# Side-chain swaps in a minibinder against a beta-lactamase hydrolase-like protein

The starting design is an 84-residue minibinder that sets three helices against a beta-lactamase hydrolase-like protein from Burkholderiales, possibly just one domain of it.

Target sequence: MNAFSPDPIDQALCVTAQVQPDDVPALATAGFRSIVNNRPDYEGGAGQPTSAQLEDAARKAGLEYRYLPVPPTGHTEEQARNMASVVDDLPKPVVAFCRTGRRSAALYRMGKSGT

Starting design: SDEEKRAFYEEFKKMSDDDLRALAARFDGIIKKYARKFRRAMARLGQSGGDVERAQENFRQVMYNSRLINIIERVLRESAAARQ

Computed backbone of the complex, before any changes:
Amino acid sequence: MNAFSPDPIDQALCVTAQVQPDDVPALATAGFRSIVNNRPDYEGGAGQPTSAQLEDAARKAGLEYRYLPVPPTGHTEEQARNMASVVDDLPKPVVAFCRTGRRSAALYRMGKSGT
Amino acid sequence: SDEEKRAFYEEFKKMSDDDLRALAARFDGIIKKYARKFRRAMARLGQSGGDVERAQENFRQVMYNSRLINIIERVLRESAAARQ
Repeated sequence: MNAFSPDPIDQALCVTAQVQPDDVPALATAGFRSIVNNRPDYEGGAGQPTSAQLEDAARKAGLEYRYLPVPPTGHTEEQARNMASVVDDLPKPVVAFCRTGRRSAALYRMGKSGT
Repeated sequence: SDEEKRAFYEEFKKMSDDDLRALAARFDGIIKKYARKFRRAMARLGQSGGDVERAQENFRQVMYNSRLINIIERVLRESAAARQ
């Protein structure tokens, strides 16, 4: 199956590869309270679920949802601080994703270390 | 991966609906087991040297088995639609 290993960053945040709408009930069962989507719509083409589809799935499962798209390159300190702030403001634990989860993890770590 | 999903999809299409439902029930049991283990591992992060790897593996098991169930459900829906 998927070769990418999910990464629990701290007690507040776990990151993972692309979440599908059908994954969201399992995330709720695992105990997550919030989802952060760092992947811009259409980055992976027509096969990538949209933010709207994921927000609908999150709402139905009782999870908070934030769309915080960050391009694959060019991460700024402001984007990193915003990511850390968004995670701090959400019900925990939070799961964040992009294509592989690496962008989400890097962004969060950068934002936490800048504080 | 897409290749792995396609491989599972093709294998599941060869199975009867009853066998698929039994397999999905087994995966659901695994999901519930690892979800509880995952919550416990997350609560213990920073206490012992193995907690990160435990959380990682438990989360992987939840998501992996959930995605297998999703493929099974797709096959079952397509099987039902083909009989229409």

Binder helix 1 lies beside the target's M1. Helix 2 covers target residues T29 to F32 and, with the loop after it, reaches P8, D10 and Q11. Helix 3 runs from the target's P6 to the helical patch of D22, D23, A26 and L27, and also meets M1.

All structures here are computer models, and the effects on binding are predicted from them, not measured. Each variant makes one swap in the running best, initially the starting design, and is compared with it.

## 1. R39D

Q: Binder R39, in helix 2, hydrogen-bonds to the backbone of target T29 and lies against A30 and G31. Is R39D beneficial, detrimental or neutral?

A: Neutral, by prediction, so the starting design stays. The short, acidic aspartate finds no lasting contact with the target, which suggests that the arginine's contacts are dispensable.

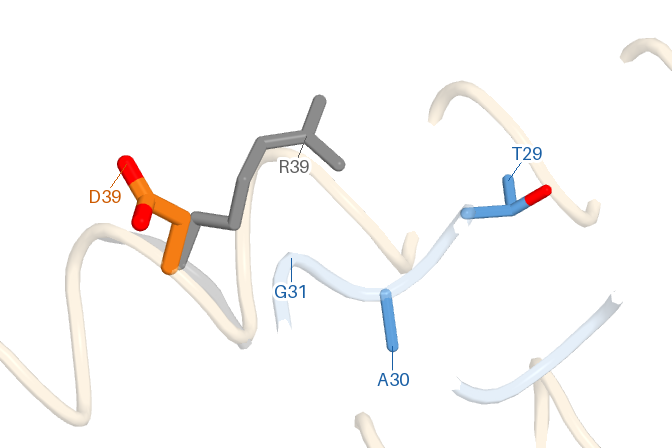
R39D beside target T29, A30 and G31, with the old side chain in gray, the new one in orange and target residues in blue. Throughout, dashed lines are the polar contacts of just the one model drawn; only those that persist from model to model count as bonds in the text.

## 2. M63I

Q: Binder M63, in helix 3, rests against target D23 and L27. Is binding lost with M63I?

A: No, a gain is predicted, and M63I enters the running best. Isoleucine touches target F4 and D23. Elsewhere, binder R60 gains a hydrogen bond to target S5, while binder L45 leaves target D10. A stiffer side chain, branched at its beta carbon, may fit here better than flexible methionine.

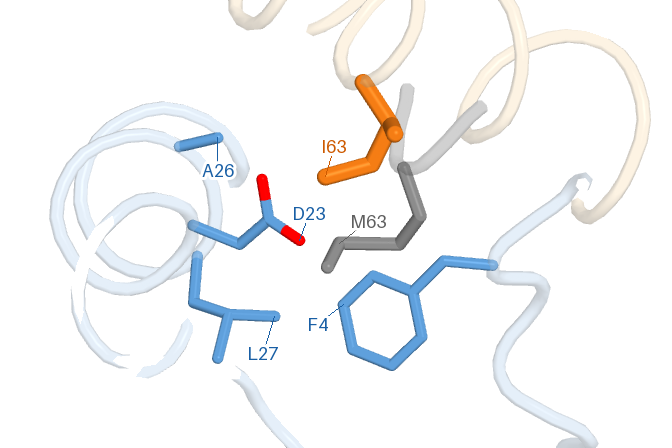
M63I with target F4, D23, A26 and L27.

## 3. F59N

Q: Binder F59, in helix 3, sits among target F4, P6, L27 and A30. Can you tell whether F59N damages the interface?

A: Yes, predicted binding suffers badly, and F59 stays. Asparagine keeps only P6 of those partners. A few contacts form elsewhere, but binder A35 and R39 lose theirs with target T29. A small polar amide is probably a poor match for this nonpolar patch.

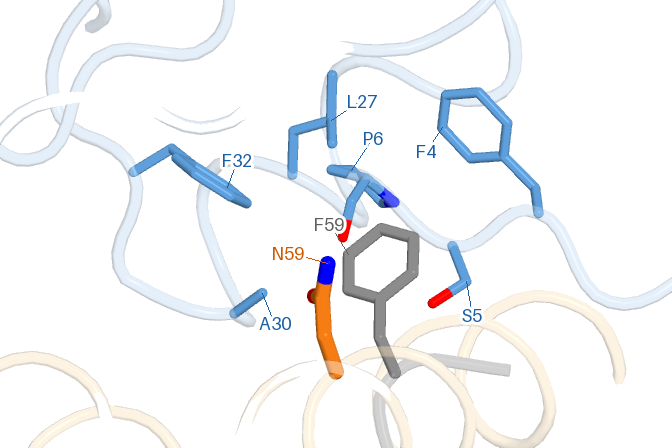
F59N among target F4, P6, L27, A30 and F32.

## 4. E4R

Q: Binder E4, in helix 1, hydrogen-bonds to the backbone of target M1. Which label fits E4R: beneficial, detrimental or neutral?

A: Neutral in the models, and the swap is not kept. Arginine only grazes M1, so neither the hydrogen bond nor the sign of the charge seems to matter much here.

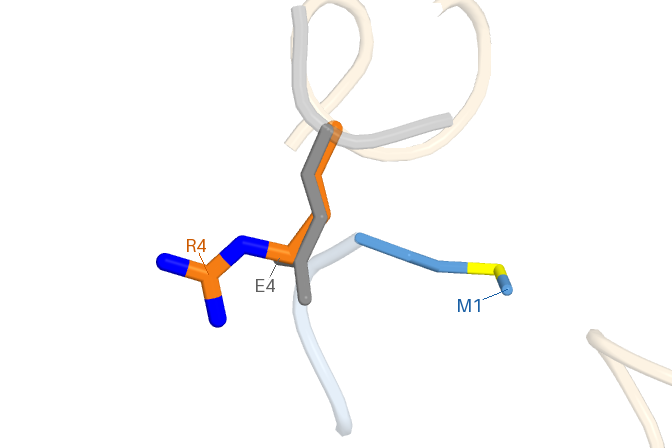
E4R next to target M1.

## 5. R67K

Q: Binder R67, in helix 3, leans on target M1, hydrogen-bonds to the backbone of N2 and forms a salt bridge with D23. Does R67K cost binding?

A: Yes, computed binding declines sharply, so R67 remains. Lysine keeps M1 and the salt bridge but misses the N2 bond. Binder I63 also parts from target D23, and binder L45 loses its backbone hydrogen bond to target Q11. Positive charge alone appears insufficient, perhaps because arginine's broad guanidinium group can engage several partners at once.

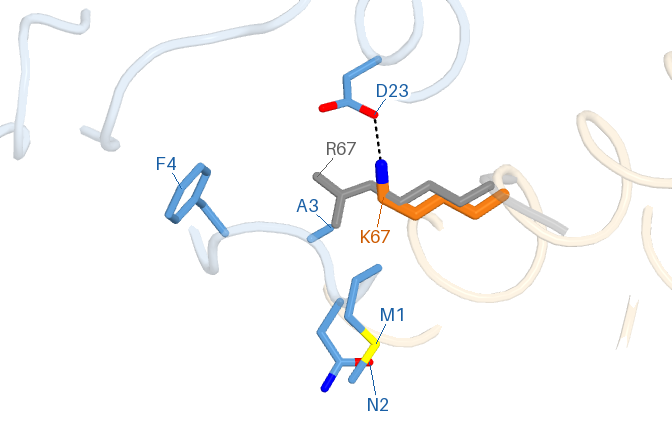
R67K with target M1, N2, F4 and D23.

## 6. I63L

Q: Binder I63 contacts target F4 and D23 from helix 3. Would you expect I63L to harm the interface?

A: Yes, binding is predicted to suffer, and I63 stays. Leucine touches the same two residues, although binder L45 loses its backbone bond to target Q11. The contacts explain little, but moving the branch one carbon outward may spoil the fit.

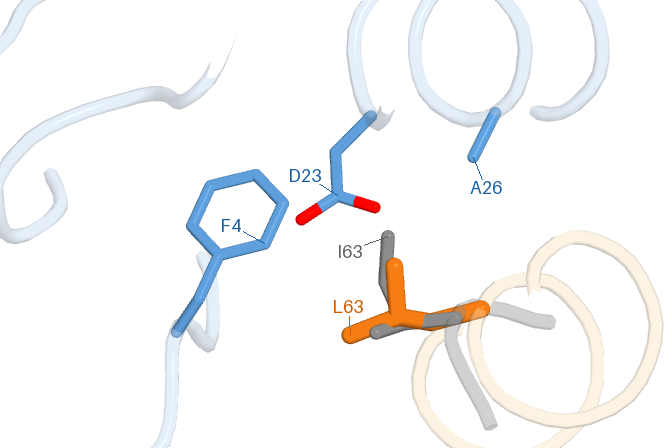
I63L beside target F4, D23 and A26.

## 7. Q56H

Q: Binder Q56, in helix 3, hydrogen-bonds to the backbone of target P6. Would you call Q56H beneficial, detrimental or neutral?

A: The prediction is neutral, leaving Q56 in place. Histidine preserves the P6 bond and adds bonds to target S5 and D7, while binder R60 gives up its own to S5. Keeping the P6 bond may be what counts, since the additions bring no clear benefit.

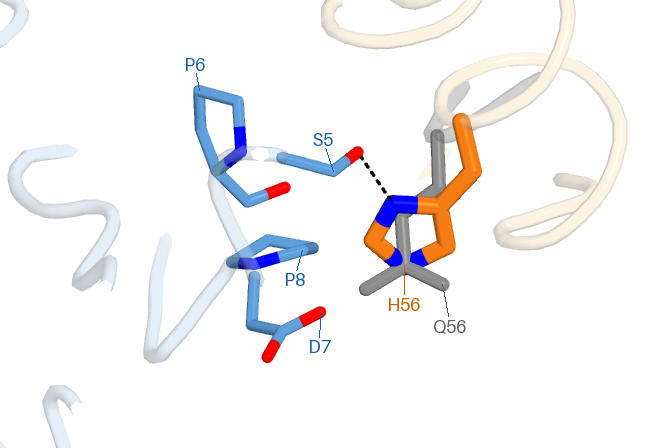
Q56H along target S5, P6, D7 and P8.

## 8. M42P

Q: Binder M42, in helix 2, lies against target P8 and C14. Is binding lost with M42P?

A: Yes, a steep decline is predicted, and M42 stays. The variant cannot be placed reliably on the target, so its contacts are unknown. Proline lacks the backbone NH used in helical hydrogen bonding, and probably distorts helix 2 as well as removing a long nonpolar side chain.

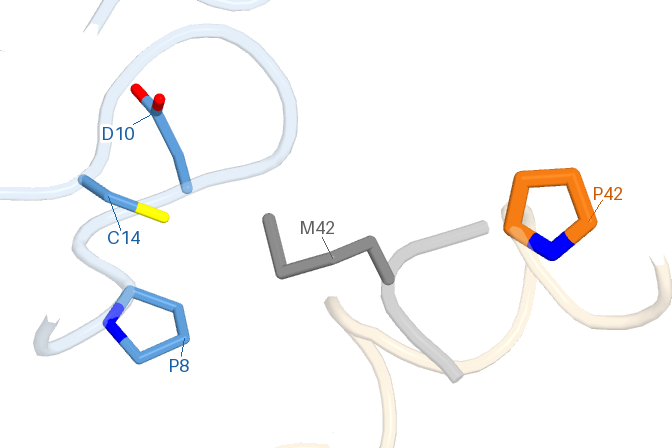
M42P laid onto the earlier design's pose, with target P8, D10 and C14.

## 9. R67A

Q: Binder R67 links helix 3 to target M1, the N2 backbone and D23. Can you say whether R67A damages the interface?

A: Yes, binding is expected to suffer severely, and the swap is dropped. The models settle on no trustworthy arrangement of the complex. Alanine's methyl group offers neither a salt bridge nor a hydrogen bond, which plausibly leaves this part of the helix unanchored.

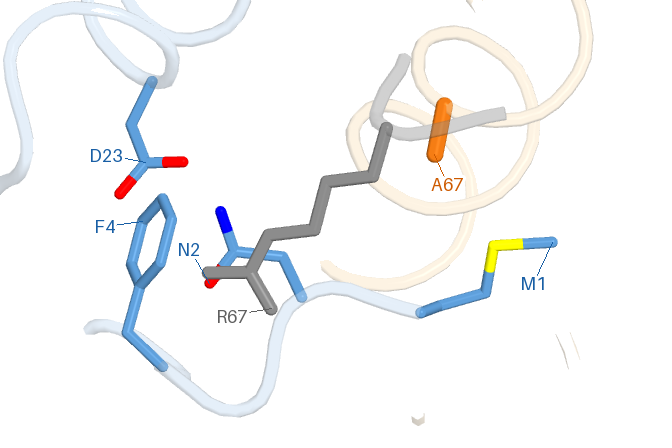
R67A with target M1, N2, F4 and D23.

## 10. R39Y

Q: Binder R39 bonds to the backbone of target T29 and covers A30 and G31 from helix 2. Which describes R39Y: beneficial, detrimental or neutral?

A: Strongly detrimental, by prediction, so R39 stays. Tyrosine merely brushes target P93, and binder A35, L45 and I63 lose interactions with target T29, Q11 and D23, respectively. Since aspartate is tolerated, losing arginine is an unlikely cause. The bulky ring may instead shift how the binder sits.

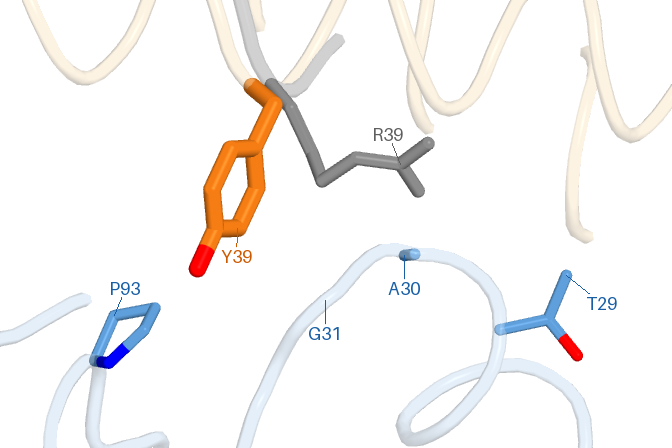
R39Y near target T29, A30, G31 and P93.

## 11. F59L

Q: The ring of binder F59, in helix 3, meets target F4, P6, L27 and A30. Does binding fall with F59L?

A: No, predicted binding rises, and F59L joins M63I in the running best. Leucine nestles against target F4, P6 and F32. Binder S1 and F8 now reach target M1, and binder F38 reaches target C14, though binder L45, R60 and I63 shed some contacts. A smaller side chain that is still nonpolar may let the surrounding helices settle better.

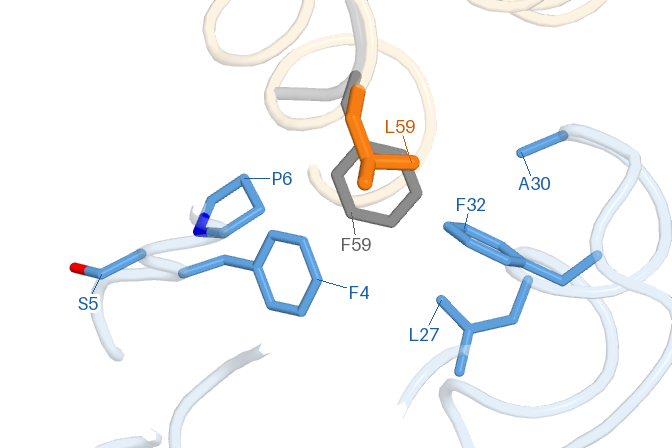
F59L among target F4, P6, L27, A30 and F32.

## 12. I63V

Q: In helix 3, binder I63 now touches target F4, A26 and L27. Would I63V damage the interface?

A: No, modelled binding holds, though without a gain I63 stays. Valine retains only F4. Binder S1 adds a hydrogen bond to target M1, and binder L45 loses its bond to target Q11. Valine shares isoleucine's beta branch, so shape may matter more than reach.

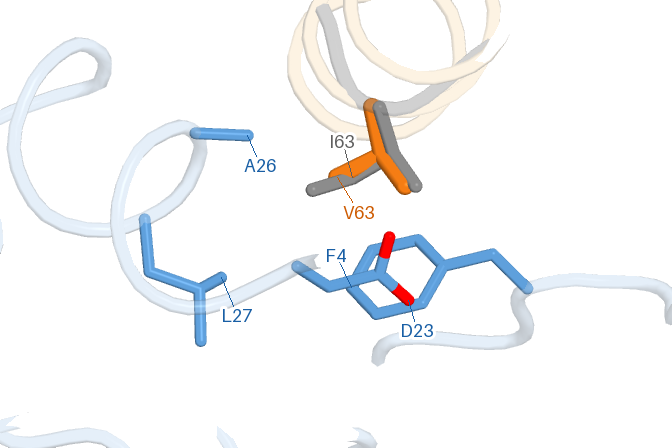
I63V with target F4, D23, A26 and L27.

## 13. Q56Y

Q: Binder Q56, in helix 3, bonds to the backbone of target P6 and now also rests on P8. Is Q56Y beneficial, detrimental or neutral?

A: Detrimental, by a wide predicted margin, so Q56 remains. Tyrosine lies against target S5 and P8 without the P6 bond. Binder L45 loses its bond to target Q11, and binder I63 leaves target L27. Unlike histidine, tyrosine probably cannot place a hydrogen-bond donor where the P6 backbone needs it.

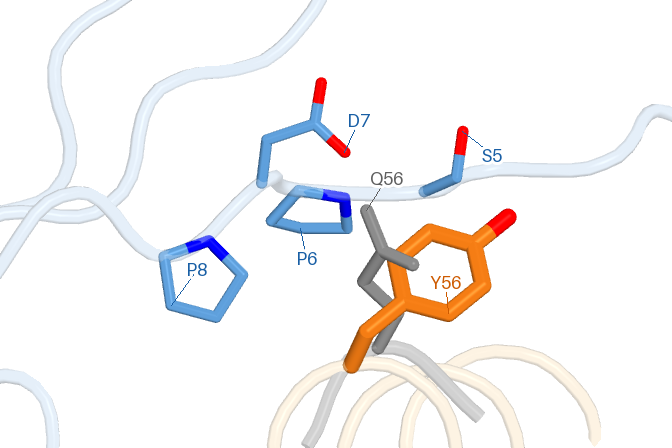
Q56Y along target S5, P6, D7 and P8.

## 14. R67L

Q: From helix 3, binder R67 touches target M1 and makes polar links to N2 and D23. Is binding lost with R67L?

A: Yes, predicted binding drops heavily, and R67 is retained. No dependable bound structure emerges. Leucine supplies nonpolar bulk, but that apparently cannot replace arginine's charged, hydrogen-bonding tip.

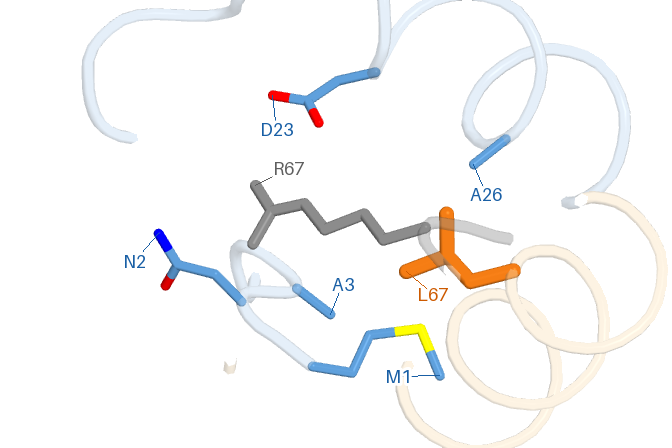
R67L with target M1, N2, D23 and A26.

## 15. I31M

Q: Binder I31, in helix 2, makes only glancing contact with target T29. Can you tell whether I31M hurts the interface?

A: No, it is predicted to benefit binding, and I31M joins F59L/M63I in the running best. Methionine settles against T29. Binder R39 picks up contact with target A30 and G31, while binder I63 leaves target A26. The longer, flexible side chain probably spans a gap that isoleucine leaves open.

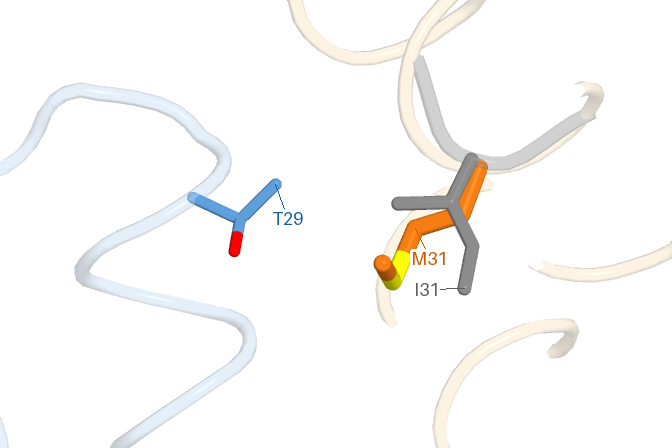
I31M next to target T29.

## 16. A43L

Q: Binder A43, in helix 2, hydrogen-bonds through its backbone to target Q11. Which label suits A43L: beneficial, detrimental or neutral?

A: Neutral, as computed, so A43 stays. Leucine makes the same bond and adds no contact, while binder L45 loses its bond to Q11. An interaction made by the backbone presumably depends little on this side chain.

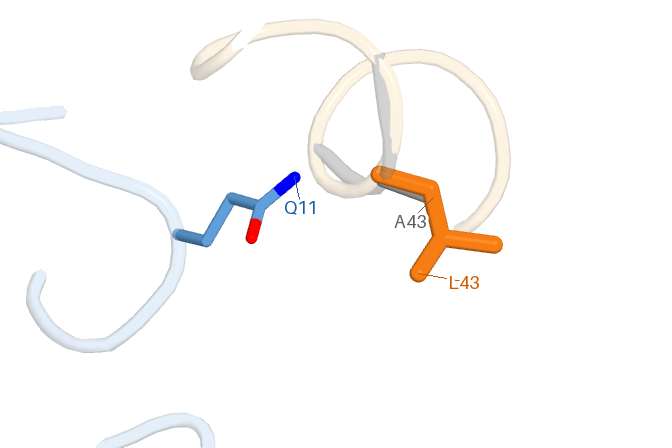
A43L beside target Q11.

## 17. Q56R

Q: Binder Q56 holds the backbone of target P6 and touches P8 from helix 3. Does Q56R weaken binding?

A: No, binding is preserved in the prediction, and the running best is unchanged. Arginine keeps the P6 hydrogen bond, lies along P6 and P8, and forms a salt bridge with target D7. Binder I63 regains target A26. As with histidine, the P6 bond seems to matter more than extra polar contacts.

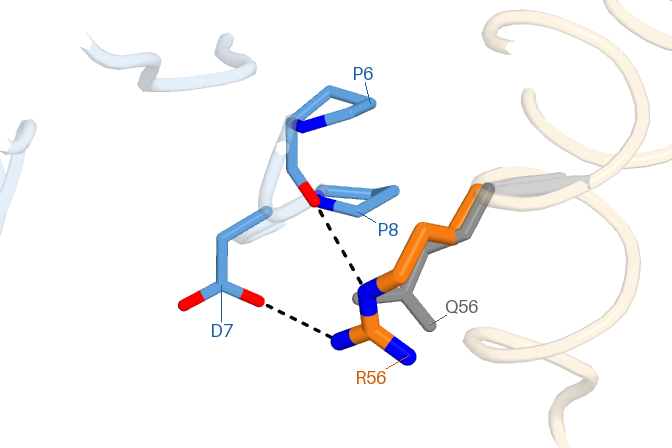
Q56R with target P6, D7 and P8.

## 18. I63V alongside M31

Q: With I31M in place, binder I63 in helix 3 contacts target F4 and L27. Would you expect I63V to damage this interface?

A: No, binding is again predicted to hold, and I63 stays. Valine keeps F4 but not L27, and binder S66 comes to touch target A26. This supports the idea that a beta-branched residue against F4 is enough.

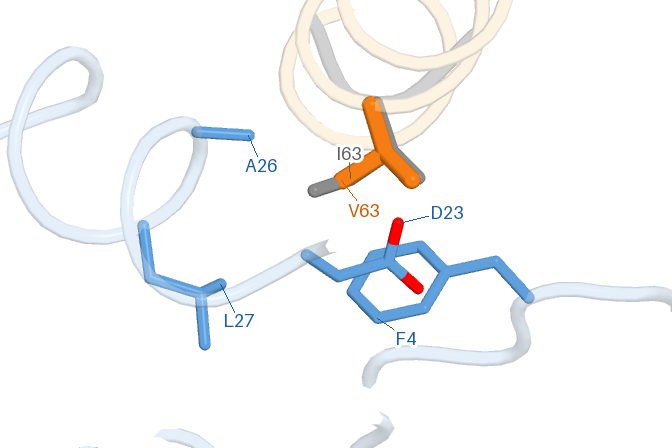
I63V near target F4, D23, A26 and L27.

## 19. L45Q

Q: Binder L45, in the loop between helices 2 and 3, rests on target D10 and bonds through its backbone to Q11. Is L45Q beneficial, detrimental or neutral?

A: Detrimental, by prediction, so L45 stays. Glutamine touches D10 and Q11 without the backbone bond, and binder F38 and M42 both leave target C14. Some neutral variants also lose that bond, so looser packing around C14 is the likelier cause.

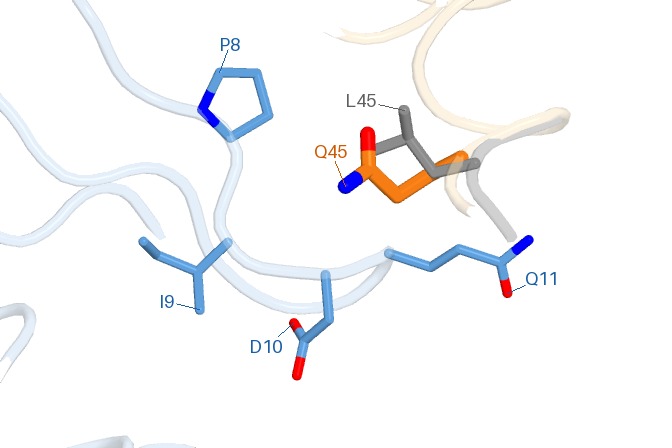
L45Q with target P8, I9, D10 and Q11.

## The overall best design

The best design carries I31M/F59L/M63I. It is predicted to bind far better than the starting design, and its interface is modelled with confidence.

Final sequence: SDEEKRAFYEEFKKMSDDDLRALAARFDGIMKKYARKFRRAMARLGQSGGDVERAQENLRQVIYNSRLINIIERVLRESAAARQ

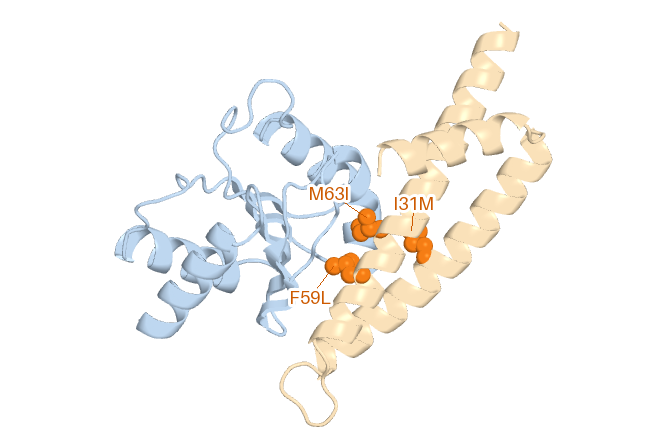
The whole final complex, with the target in pale blue, the binder in pale orange and the I31M/F59L/M63I side chains as orange spheres.

## What this target wants from a binder

On binder helix 3, the predictions favor medium-sized nonpolar side chains facing target F4. At position 59, leucine does better than phenylalanine, and polar asparagine does far worse than that ring. At 63, beta-branched isoleucine is preferred to methionine or leucine, and valine does about as well.

Polar anchors flank this patch. Position 67 favors arginine, facing target M1 and D23, with large predicted losses for lysine, alanine and leucine. Its bond to target N2 is not seen in the final model, so that bond may not be the whole reason. Position 56 favors a donor that reaches the target's P6 backbone: glutamine, histidine or arginine, but not tyrosine.

Along helix 2 and the following loop, the predictions favor methionine at 31 against target T29, methionine at 42 near target C14, and leucine at 45 against target D10. Binder positions 4 and 43 tolerate the swaps tried, and 39 accepts aspartate. The models advise against tyrosine at 39, proline at 42 and glutamine at 45.